The target is the lipoprotein LpqN from Mycolicibacterium: MLTLQPASSGQPVLAIPQPAGWERNTTLDSQIVRGVIVNQSMRANDFTPNAVVTASQGPQGIDSEQKVIDAELTGLNQHGMTVETAEAGVVCGHASMRVGYTLEGRPVNAVIVGVRNGDTYYSAVVTMQTADPTNADYVRDMNTILGGFQVWF

The starting binder is a nanobody, numbered sequentially along its chain: QVQLVESGGGLVQAGGSLRLSCTASGYTEGIIIMAWYRQAPGKERELVAAITYGGGTAYADSVKGRFTISRDNTKNTVSLQMDSLKPEDTAVYYCNARKLLYGLPTGYDFWGQGTQVTVSS

Backbone model:
Amino acid sequence: MLTLQPASSGQPVLAIPQPAGWERNTTLDSQIVRGVIVNQSMRANDFTPNAVVTASQGPQGIDSEQKVIDAELTGLNQHGMTVETAEAGVVCGHASMRVGYTLEGRPVNAVIVGVRNGDTYYSAVVTMQTADPTNADYVRDMNTILGGFQVWF
Amino acid sequence: QVQLVESGGGLVQAGGSLRLSCTASGYTEGIIIMAWYRQAPGKERELVAAITYGGGTAYADSVKGRFTISRDNTKNTVSLQMDSLKPEDTAVYYCNARKLLYGLPTGYDFWGQGTQVTVSS
């Protein structure tokens, strides 16, 4: 498990599984990008598969965890990304949605979690991409990483 | 290839306000974060504010409560409303767009040319 500390007071702690071959990369780290792992051995078409964990404070006027998820889905659509698959769920007692879409010809799978802490709502997202969706080892590792996403205070 | 064009910089008295704007054009699919960074002479570039396409935000502690980042995804535009400006806010402000793409030859960060903000006492 890779544990990612909050970027500011009040944000959740985040964690994802880190399967063998997946390495921590800090190049993208920021107040929103909380952690990245990459798998160089699965590189294809000059693209290295990755998992990116982001967290941010939800938009003003949000009053439920589902509305955080709805804002993320609206943002995807407004940015030209059509959600192809969506499955509602729960992550650590919080509302979640697992989504699939295509970005520049690559399949993307993400888990979006709406996270309430008091009167504040947060978005926590793990996003995974590959240029070779037929790699069975990637699919296995992706399901492990996305399925093991954790959020707590 | 993404091009970022900033506007709205200038000279303002302490306590005043400015609004910066940045528009992304080109291959904008996959931009998931837009942000404002600033760099004062002799200092490192630092994050000011960031916003996701879902409206999630983050702010530097030094600007929280004074600055507000907002976006219009349909125009790929991000704005920074800067209120209660202080001389220490004087810097070149850079627009940044980030794709969550790793391993591409074009990288993952795109930067504007910068716009000068000068706050006089």

All structures and binding changes are computed, not measured, and reflect how a prediction model judges each variant's interface.

The first round pairs G56N in CDR2 with R98D in CDR3 and is predicted to be strongly deleterious. No reliable pose emerges. In the parent sequence, Arg98 hydrogen-bonds to the backbone of target Leu28, and Gly56 grazes target Ser56 and Gln57. Aspartate cannot donate that bond, and asparagine adds bulk, so either swap could be responsible.

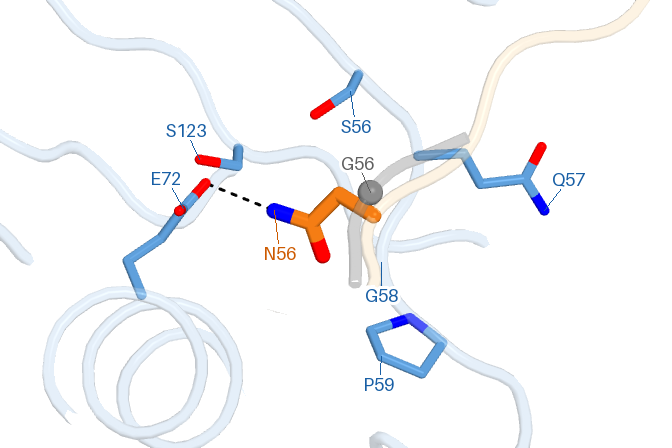
G56N near target Ser56, Gln57 and Glu72, with the old side chain gray, the new one orange and target residues blue. Dashes in these pictures mark polar contacts in a single prediction; only those that persist from model to model count as bonds in the text.

With T57L in CDR2 and K99H and Y102F in CDR3, the nanobody is predicted to bind better. Leu57 keeps the backbone hydrogen bond to target Gln57. His99 gives up the salt bridge to target Glu104, and Phe102 loses tyrosine's hydrogen bond to target Asn25 and the surrounding packing. CDR1 may compensate, as Tyr27 now bonds to Glu104 and Gly30 to the backbone of target His79. All three swaps enter the parent sequence.

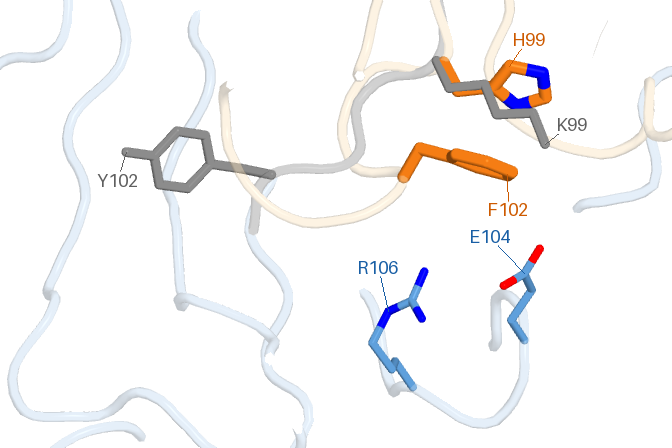
Y102F and K99H near target Glu104 and Arg106, with the old binder laid onto the new pose.

Next, Y53F in CDR2 and L101S in CDR3 are together predicted to be neutral. Without its hydroxyl, residue 53 loses a hydrogen bond to target Glu72 but still rests on Gly75, Leu76 and His79 of the target helix, suggesting that the ring matters more. Leu101 makes only glancing contacts, so serine sacrifices little. The parent sequence stands.

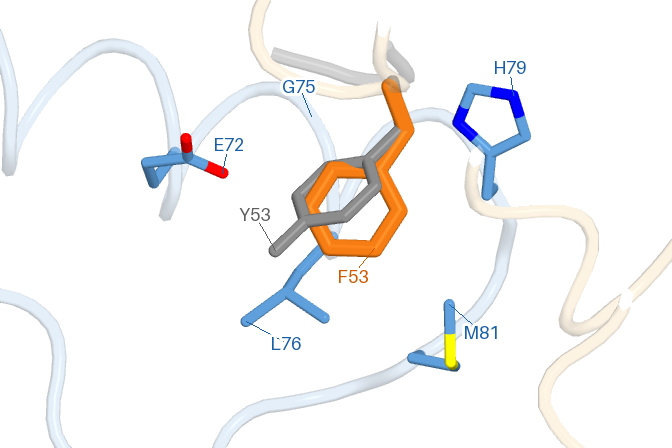
Y53F beside target Glu72, Gly75, Leu76 and His79.

Combining Y53F with I33V in CDR1 gives a variant predicted to bind far worse, with no dependable pose. Ile33 normally packs against target Ile32, and valine is one carbon smaller. Since Y53F is tolerated in the previous round, suspicion falls on weakened packing at position 33, though I33V is not tested alone.

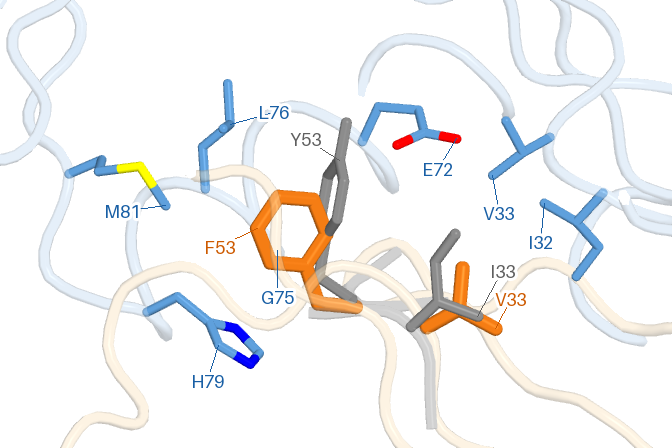
Y53F and I33V with target Ile32, Gly75 and Leu76.

For I31A in CDR1 and G103P in CDR3, the prediction is no real change. Alanine, like isoleucine, only brushes target Met81. The proline ring settles against target Phe47, but binder Tyr53 loses its hold on target Glu72 and Tyr27 packs less on Glu104. These shifts may cancel, and neither swap is kept.

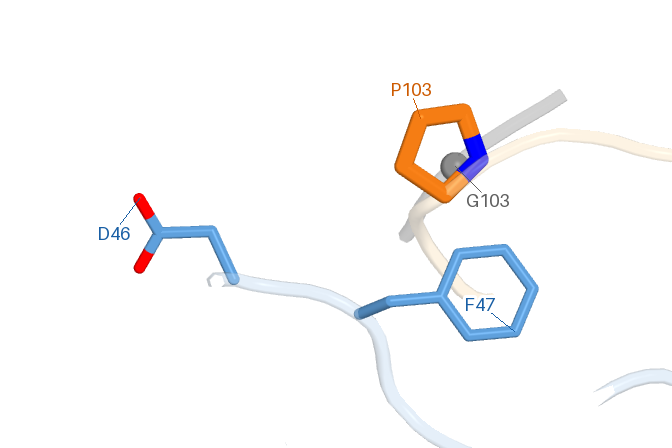
G103P beside target Asp46 and Phe47.

G56F in CDR2 with P105M in CDR3 is predicted to be highly deleterious, and the complex cannot be placed with confidence. Gly56 lies close to target Ser56, Gln57 and Pro59, where a ring may not fit. Pro105 has no steady contact but could shape its loop. Both replacements of Gly56 accompany large predicted losses, hinting that space is tight.

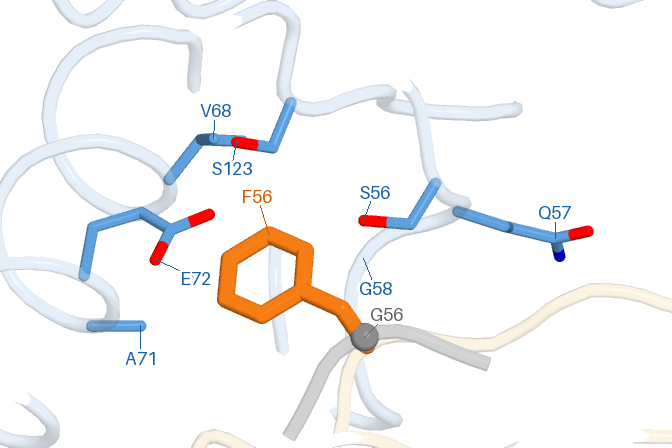
G56F among target Ser56, Gln57, Gly58 and Glu72.

The following round, I31W with L101Y, is predicted to leave binding essentially unchanged. Trp31 packs on target Met81 and Thr127 and hydrogen-bonds to target Tyr101, while the binder's new tyrosine lies against target Phe47 and Gln129. Binder Tyr27 and Tyr53 meanwhile lose packing on the target's glutamates, so the larger rings may simply trade one set of contacts for another. Neither is retained.

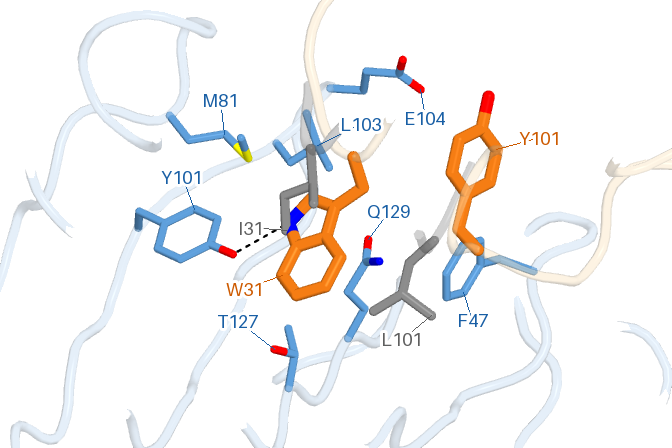
L101Y and I31W near target Phe47, Met81, Tyr101 and Gln129.

Two CDR3 swaps, F102N and D109I, come out neutral in the prediction. Residue 102 stays only loosely in touch with target Phe47. Isoleucine gives target Leu28 a nonpolar partner that aspartate does not, but hydrogen bonds to target Glu104 and Glu72 disappear elsewhere, possibly offsetting it. The parent sequence is unchanged.

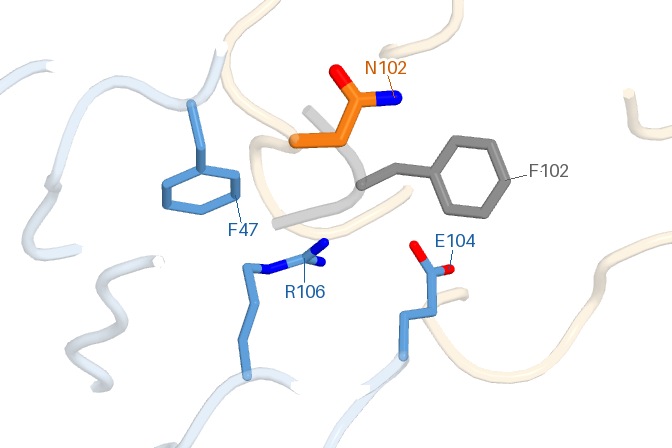
F102N near target Phe47, Glu104 and Arg106.

After A50L and T52M in CDR2, predicted binding is much worse and no credible pose remains. Both original residues pack against target Ile32, as does binder Ile33. Longer side chains probably crowd the hollow that receives this isoleucine, even though they are hydrophobic.

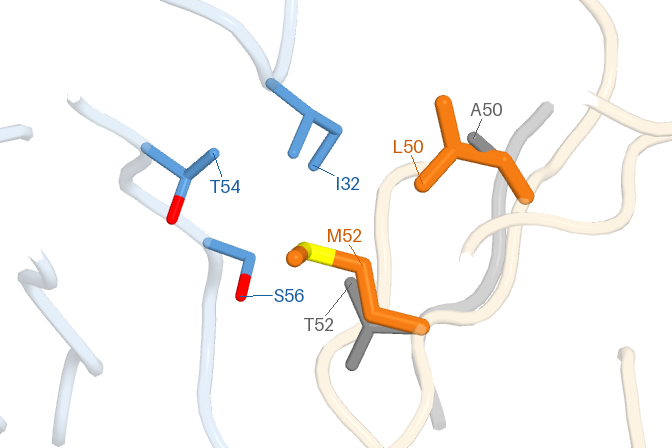
T52M and A50L around target Ile32, Thr54 and Ser56.

Adding E29L in CDR1 to Y53F and L101S is predicted to be beneficial. Glu29 only skims target His79, whereas leucine packs across His79, Gly80, Met81 and Leu103, a largely nonpolar patch poorly suited to a carboxylate. Phe53 also reaches Met81, and the binder backbone at 28, 30 and 31 hydrogen-bonds to His79. Because the other two swaps are neutral as a pair on this same parent sequence, Leu29 makes the difference here. All three are carried forward.

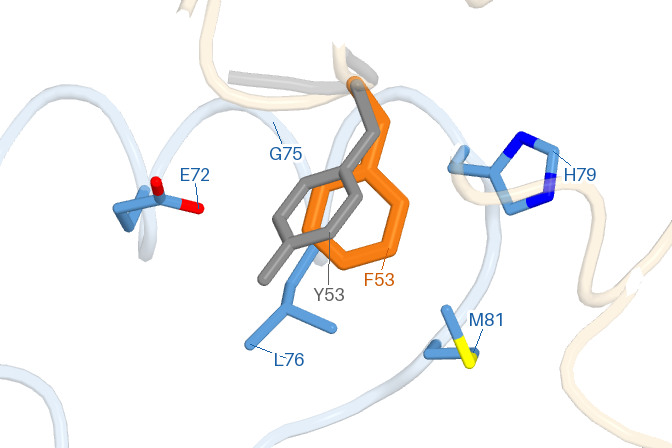
Y53F against target Gly75, Leu76 and Met81.

The CDR1 pair Y27G and I31H is predicted to bind worse. Glycine removes the ring and hydrogen bond that engage target Glu104, although binder Thr28 takes over that partner. His31 gains contacts with target Met81, Tyr101 and Leu103, but Leu29 slips off target His79 and Gly80. The rearranged loop appears to lose more than it gains.

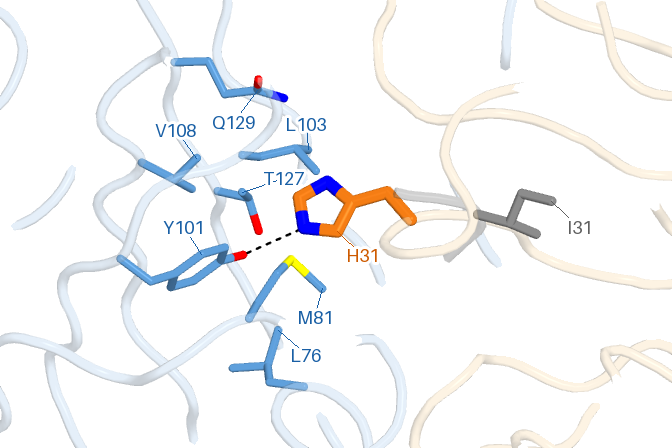
I31H among target Met81, Tyr101 and Leu103.

L29S, S101L and F102Y together bring a large predicted drop in binding. Ser29 hydrogen-bonds to target Glu104 but abandons leucine's whole patch. Tyr102 also moves to Glu104, leaving the surface around target Val36 and Val38 that Phe102 occupies in this parent sequence. Leu101 gains packing and backbone bonds to target Arg106 and Gln129, yet these apparently cannot replace the lost hydrophobic contacts.

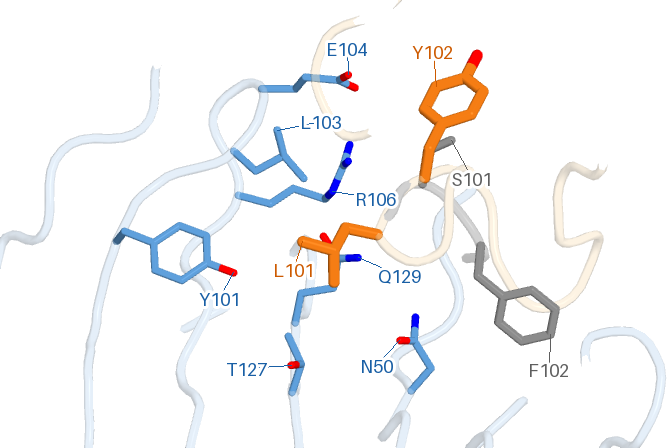
F102Y and S101L near target Leu103, Glu104, Arg106 and Gln129.

Trimming CDR3 with L100G and T106S is predicted to be neutral. Gly100 loses the packing on target Leu103 but keeps the hydrogen bond to Gln129, which needs only backbone. Residue 106 has no steady contact either way. Binder Ser101 gains a bond to target Arg106 while Leu29 loses some packing, and the swaps are set aside.

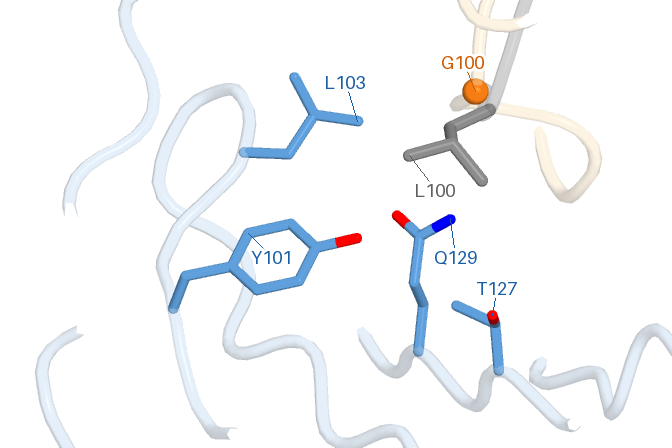
L100G near target Leu103 and Gln129.

Y108R and D109V, also in CDR3, yield a variant predicted to bind better. Arg108 largely releases target Leu28, and Val109 takes over the packing. Binder Arg98 adds a hydrogen bond to the backbone of target Asp29 and rests against Ser30. A firmer hold on this loop may explain the gain, but isoleucine at 109 also reaches Leu28 in a neutral round, so valine cannot take sole credit. Both swaps join the parent sequence.

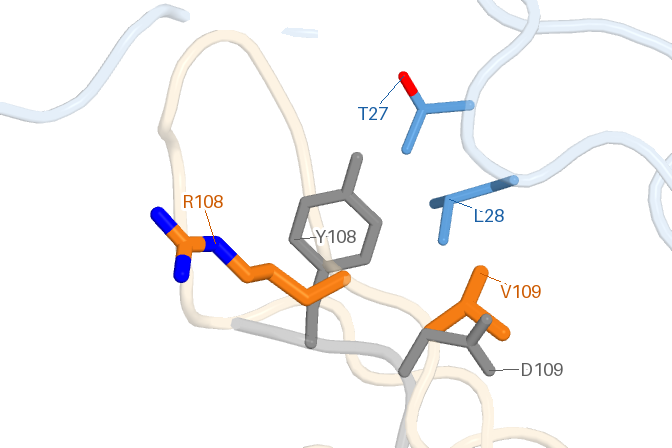
Y108R and D109V beside target Thr27 and Leu28.

G54L in CDR2, with R98K and G107I in CDR3, is predicted to be severely deleterious, leaving no trustworthy pose. Gly54 sits by the target helix at Ala71, Glu72 and Gly75, and Gly107 by target Thr27 and Leu28, so added bulk could clash at either site. Lysine keeps the positive charge but may not bridge two backbone carbonyls as arginine does.

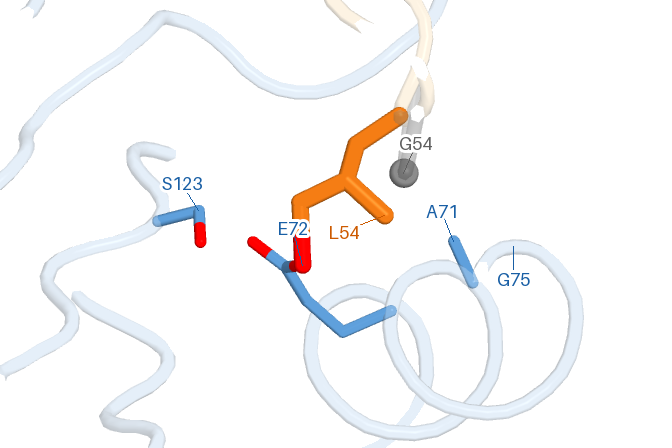
G54L facing target Ala71, Glu72 and Gly75.

The best design overall carries E29L, Y53F, T57L, K99H, L101S, Y102F, Y108R and D109V. It has a confidently modelled interface and is predicted to bind far better than the starting nanobody.

Its sequence is: QVQLVESGGGLVQAGGSLRLSCTASGYTLGIIIMAWYRQAPGKERELVAAITFGGGLAYADSVKGRFTISRDNTKNTVSLQMDSLKPEDTAVYYCNARHLSFGLPTGRVFWGQGTQVTVSS

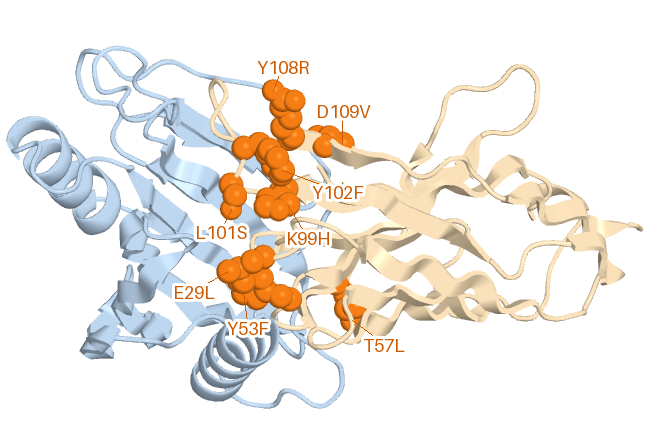
The final complex, with the target pale blue, the binder pale orange and side chains that differ from the start as orange spheres.

For LpqN, the predictions favor hydrophobic cover on the helix and the patch beside it: leucine at binder position 29 against target His79, Met81 and Leu103, and an aromatic ring at 53 against Gly75 and Leu76. Target Ile32 appears to need a close fit from binder Ile33, Thr52 and Ala58, with a small residue at 50. The target loop from Leu28 to Ser30 suits arginine at binder 98, with a branched nonpolar residue at 109. Backbone hydrogen bonds from binder 30 and 31 to target His79, 57 to Gln57, 100 to Gln129 and 103 to Thr48 complete the hold, while the side chains at 31, 100 and 101 seem more open to change.

The predictions argue against a polar residue at 29, shortening Ile33, enlarging 50 and 52, replacing Arg98, and adding bulk at glycines 54, 56 and 107. Each of these warnings comes from swaps made in combination, so it is an inference about the individual position.